# Designing a minibinder against Cmr5

The target is the CRISPR type III-B/RAMP module-associated protein Cmr5 from a Candidatus Bathyarchaeota archaeon.

Target sequence: MSPKKTGENGDKIPVSKSLLNGFFQLILERRLSEAERSLEEIETKIRAEGLNEFNRGFIRALKGILLMHRSNDQYVFLSSLNPNNIDALRKYYQEFTRDAGNMLHGDYDRGYFLAMAKYIYFMLKHAESSRKMGYHLY

Starting binder: MTREERLERAYRKYLENRERIREIAREIVEEEGPEGEDPEVIDGRVDFMMAQFAAFVASPPEEAEELAKKNSRLIERLAERDEGILFEILE

All structures and binding effects here are a model's best guesses, computed rather than measured.

1. Here's the takeaway for the first candidate, Glu40→Gln with Glu63→Ser: predicted binding deteriorates. In the binder's second helix, Glu40 forms a salt bridge with target Lys63, while Gln40 rests against target Leu67 instead. In the third helix, Ser63 only grazes target Arg98, the glutamate's former salt-bridge partner. Losing these charge pairs plausibly hurts, though either mutation could be responsible. The starting design remains the parent sequence.

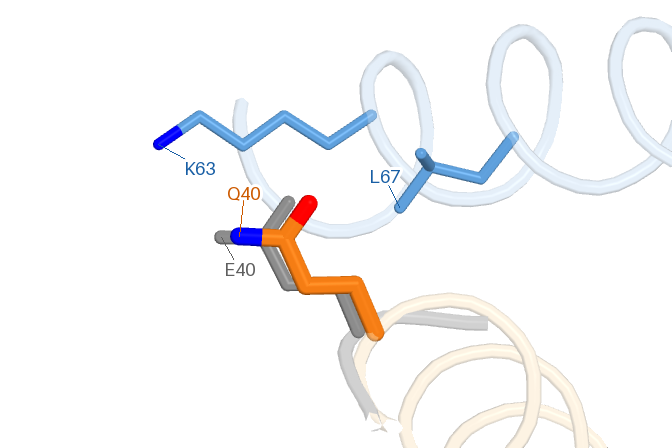
Glu40→Gln beside target Lys63 and Leu67, with the old side chain gray, the new one orange and target residues blue. In every panel, a dashed line is a polar contact in that particular model; the text counts only contacts that most of the models share.

2. If the binder takes on Glu4→Arg and Leu15→Glu, its engagement with the target will likely be enhanced. Neither original residue, both in the first helix, makes steady contact with the target. Arg4 now brushes target Leu104 and Glu15 brushes target Gly106. Such faint contacts hardly explain the gain or show which mutation matters. Both enter the parent sequence.

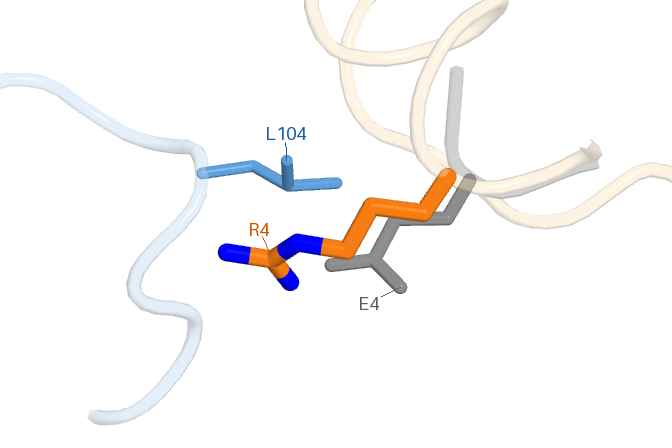
Glu4→Arg with target Leu104.

3. Looking at Asp43→Asn with Arg73→Trp, the predicted binding verdict is unfavorable. Position 43, in the second helix, only skims target Arg60 before and after, and position 73, in the third, has no steady target contact either way. Weaker attraction to Arg60 is conceivable, but the contacts leave the decline unexplained. Neither mutation is kept.

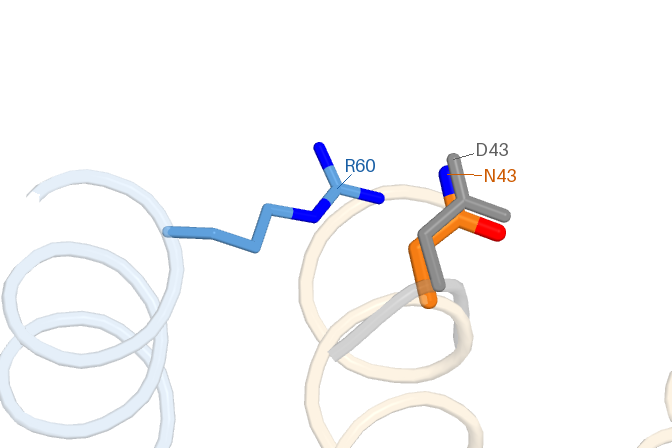
Asp43→Asn with target Arg60.

4. The takeaway for Pro34→Lys with Ala54→Met is that predicted binding deteriorates sharply. Pro34 lies in a binder loop without steady target contact, while Ala54, in the second helix, lightly touches target His105 and Asp109. The model cannot place this candidate reliably. Methionine may crowd the interface, or losing proline may loosen the loop. The parent sequence stands.

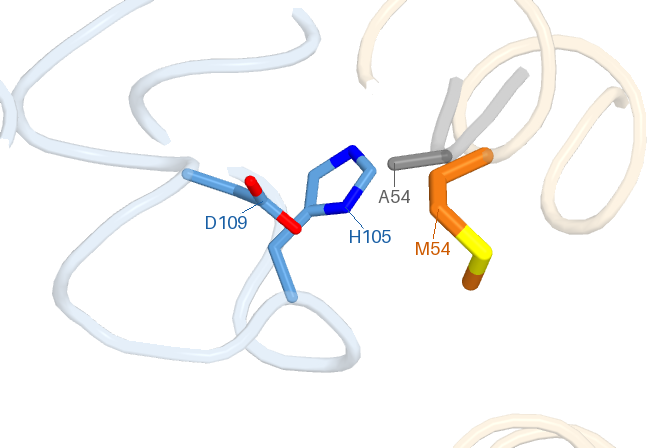
Ala54→Met, laid onto the earlier design's pose, with target His105 and Asp109.

5. With Arg45→Lys in its second helix, the binder is expected to engage the target better. Arg45 both leans on target Asp73 and forms a salt bridge with it, and lysine keeps the bridge without that packing. The slimmer cation may fit this target loop more easily, though the contacts show no clear gain. Lys45 is carried forward.

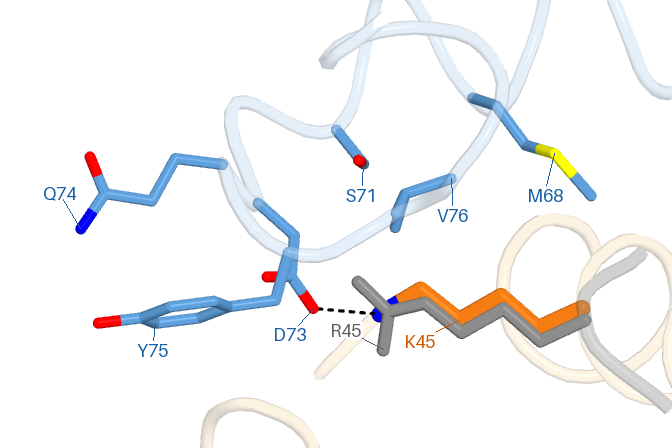
Arg45→Lys with target Asp73, Tyr75, Val76 and their neighbors.

6. For Arg4→His with Asp47→Asn, the computed verdict is strongly unfavorable. His4 makes fuller contact with target Leu104 than arginine does. In the second helix, Asp47 pairs with target Arg60 and rests on target Tyr112, whereas neutral Asn47 merely lies against Arg60. The missing salt bridge is the likelier cause, but this candidate cannot separate the mutations. Both are dropped.

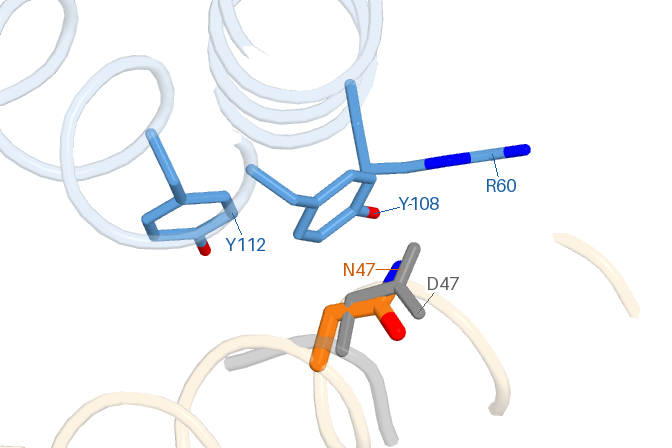
Asp47→Asn with target Arg60, Tyr108 and Tyr112.

7. Here's the takeaway for Leu7→Gly: predicted binding holds roughly steady. Leu7, in the first helix, sits against target Leu104, which glycine scarcely reaches. Elsewhere, binder Phe48 gains a backbone hydrogen bond to target Tyr112. The leucine contact seems dispensable, or its loss is offset. With no clear benefit, the parent sequence keeps Leu7.

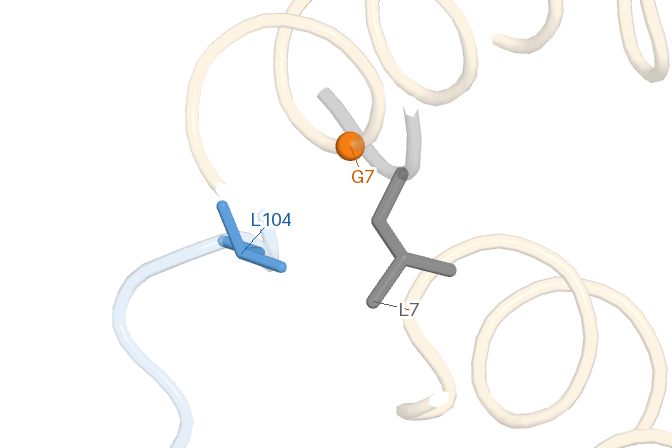
Leu7→Gly with target Leu104.

8. If the binder takes on Ala58→Gly, its engagement will likely be impaired. Ala58, in the second helix, nestles against target Leu104. Glycine trades that for a backbone hydrogen bond to target Asn102, and binder Ala54 gains one to target His105. These apparently fail to repay the lost methyl group, perhaps partly because glycine destabilizes helices. Ala58 stays.

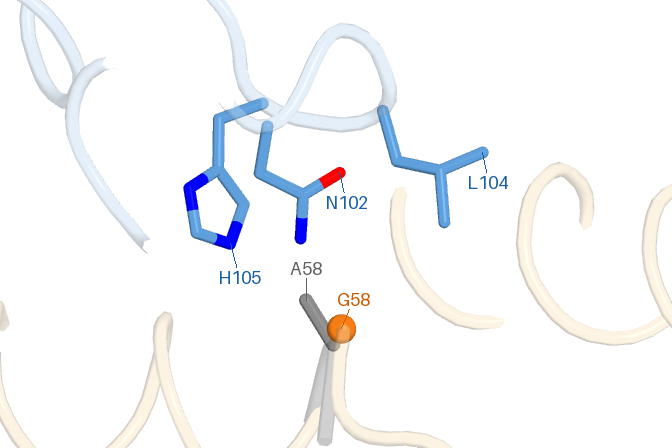
Ala58→Gly with target Asn102, Leu104 and His105.

9. Looking at Ala51→Trp, the predicted verdict is heavily unfavorable. Ala51, in the second helix, tucks against target Tyr112 and Phe113. Tryptophan keeps those contacts, reaches target Tyr108 and Asp109, and hydrogen bonds to Asp109, but binder Tyr11 loses its hydrogen bond to the backbone of target Gly106. The large ring probably disturbs a close fit despite touching more of the target. Ala51 stays.

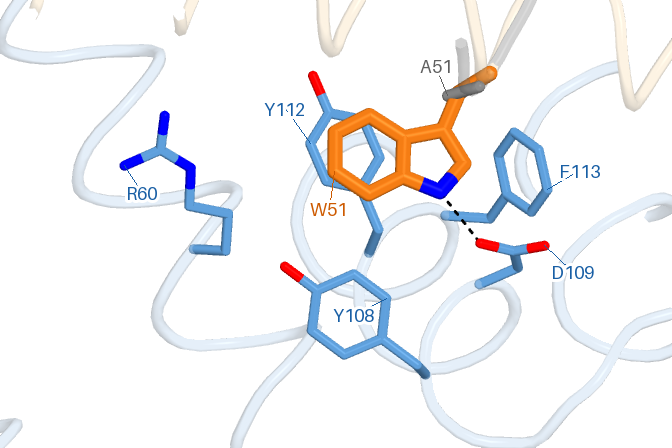
Ala51→Trp with target Tyr108, Asp109, Tyr112 and Phe113.

10. The takeaway for Asp47→Arg with Ala54→Ile is a steep fall in predicted binding. No dependable binding arrangement emerges, so the new contacts are unknown. Arginine would put a positive charge where aspartate pairs with target Arg60, and isoleucine would add branched bulk beside target His105 and Asp109. Either could disrupt the interface, and neither is kept.

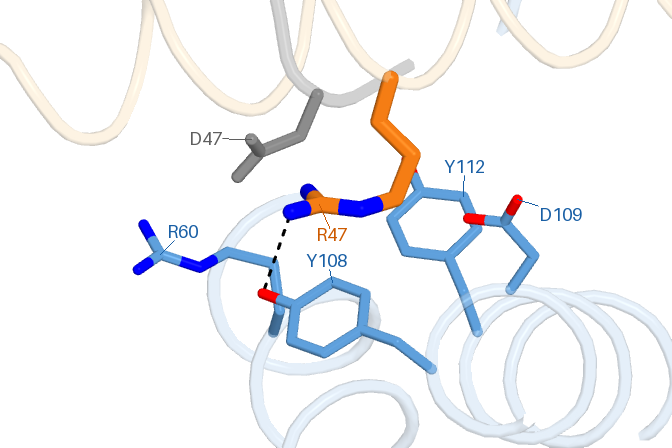
Asp47→Arg with target Arg60, Tyr108, Asp109 and Tyr112.

11. Given Tyr11→Asn and Ala54→Tyr, the binder is expected to engage far less well. In the parent sequence, Tyr11 reaches from the first helix to lie against target Leu104 and His105 and hydrogen bond to target Asp109 and the Gly106 backbone. The candidate's position on the target is uncertain. Asparagine is probably too short to do tyrosine's job, while Tyr54 may be too big for alanine's place. Both are discarded.

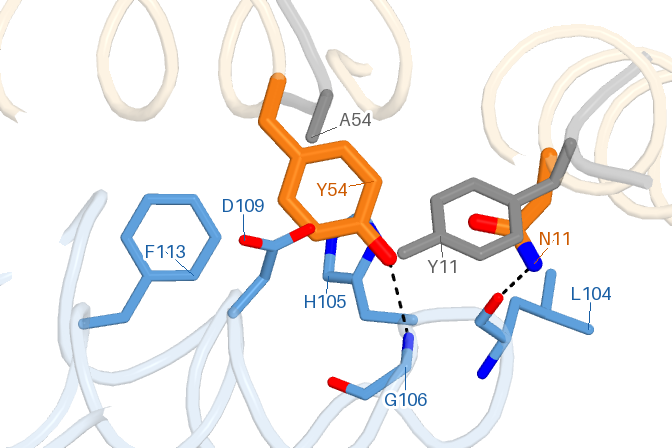
Tyr11→Asn and Ala54→Tyr with target Leu104, His105, Gly106, Asp109 and Phe113.

12. For Phe48→His, the computed binding verdict is unfavorable. Phe48, in the second helix, presses against target Phe77 and Met116, and histidine retains only the Phe77 contact. A smaller, more polar ring presumably suits this greasy patch less well. The parent sequence keeps Phe48.

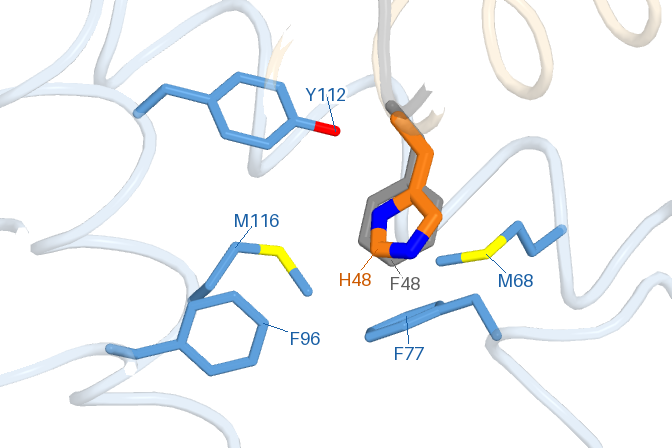
Phe48→His with target Met68, Phe77, Phe96, Tyr112 and Met116.

13. Here's the takeaway for Glu37→Tyr: predicted binding deteriorates badly. Glu37 sits in a binder loop near target Asp73, so removing its negative charge might seem helpful. Yet the model finds no convincing placement for the candidate. The contacts don't explain this, although tyrosine might alter the loop's shape. Glu37 stays.

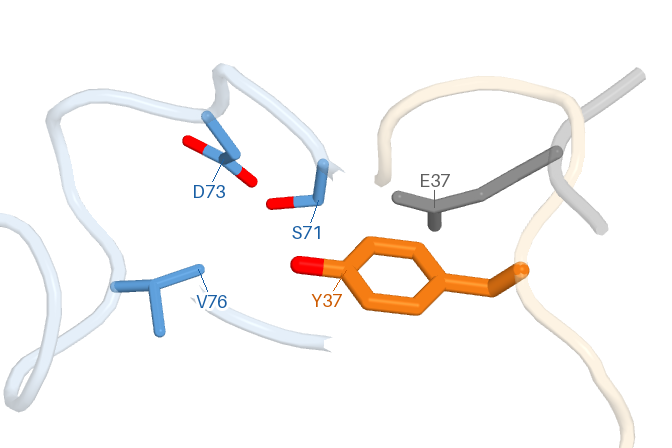
Glu37→Tyr, laid onto the earlier design's pose, with target Ser71, Asp73 and Val76.

14. If the binder takes on Asp47→Ile, its engagement will likely be severely impaired. The salt bridge to target Arg60 disappears, and isoleucine settles against target Tyr108, Asp109, Tyr112 and Phe113 as the binder shifts. Binder Leu7 and Glu8 leave target Leu104, and Tyr11 stops packing against target His105. Instead, binder Tyr14 and Arg18 meet Leu104, and Arg22 pairs with Asp109. This lone mutation suggests that Asp47 holds the binder in register, consistent with the Asn47 and Arg47 candidates. Asp47 stays.

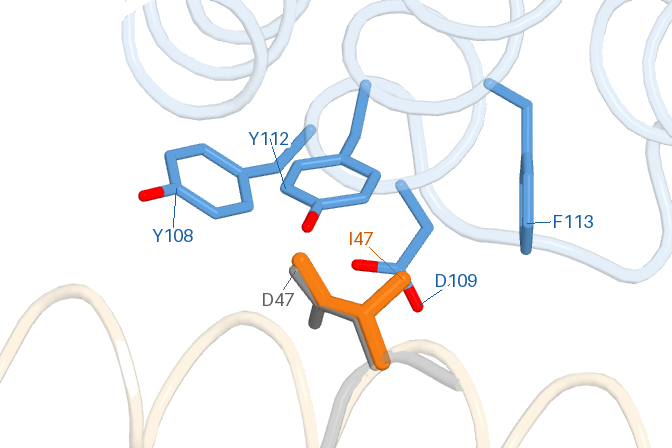
Asp47→Ile with target Tyr108, Asp109, Tyr112 and Phe113, the old binder laid onto the new pose.

15. Looking at Gly44→Ala, the predicted verdict is favorable. Gly44, in the second helix, only grazes target Arg60, Met68 and Tyr112, whereas alanine sits against target Leu67. Binder Tyr11 swaps its hydrogen bond to target Gly106 for one to His105, and binder Lys70 comes near the like-charged target Lys91. The added methyl plausibly fills a small gap while steadying the helix. Ala44 joins the parent sequence.

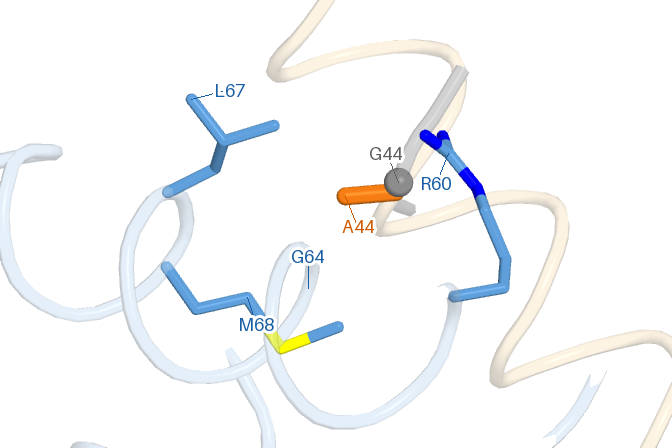
Gly44→Ala with target Arg60, Gly64, Leu67 and Met68.

16. The takeaway for Lys70→Arg is that predicted binding stays about the same. Either side chain, in the third helix, forms a salt bridge with target Glu95 while lying near target Lys91. Binder Ala58 loses its backbone hydrogen bond to target Asn102 at no evident cost. The conserved charge probably explains the tie, and Lys70 stays.

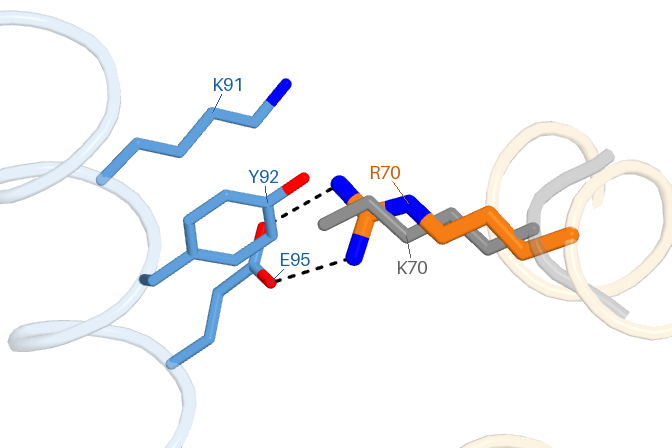
Lys70→Arg with target Lys91, Tyr92 and Glu95.

The best design carries Glu4→Arg, Leu15→Glu, Gly44→Ala and Arg45→Lys. Its predicted binding is far better than the starting binder's, and its interface is modelled with confidence.

Final binder: MTRRERLERAYRKYEENRERIREIAREIVEEEGPEGEDPEVIDAKVDFMMAQFAAFVASPPEEAEELAKKNSRLIERLAERDEGILFEILE

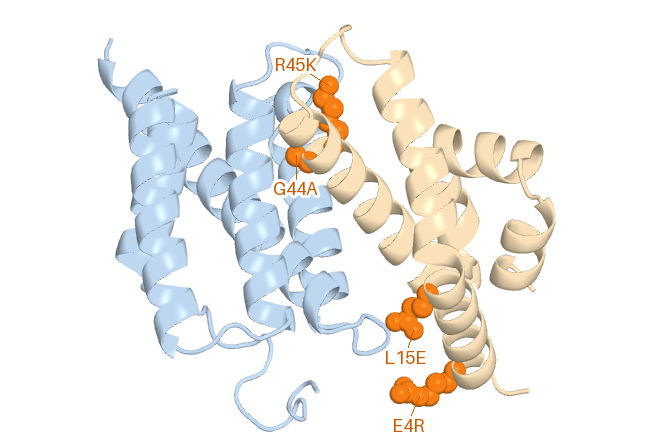
The whole final complex, with the target pale blue, the binder pale orange and side chains that differ from the start as orange spheres.

So what does Cmr5 want? The predictions favor a closely fitting second helix, with a large hydrophobic ring at binder position 48 against target Met68, Phe77, Phe96 and Met116. Around it, they favor alanine at 44 against target Leu67, at 51 against Tyr112 and Phe113, and at 58 against Leu104. Alanine also looks safest at 54, although larger residues there appear only alongside other mutations.

Among charged contacts, the predictions favor aspartate at binder position 47 facing target Arg60, and lysine at 45 facing Asp73. Lysine or arginine serves at 70, opposite target Glu95. Binder Glu40, Glu63 and Tyr11, which grips the target loop around His105, seem worth keeping, though none is tested alone.

The changes the predictions discourage are removing the negative charge at binder position 47, adding bulk at 51, and introducing histidine at 48, glycine at 58 or tyrosine at 37. On this target, a snug fit and well-placed charges appear to count for more than extra contact from bigger side chains.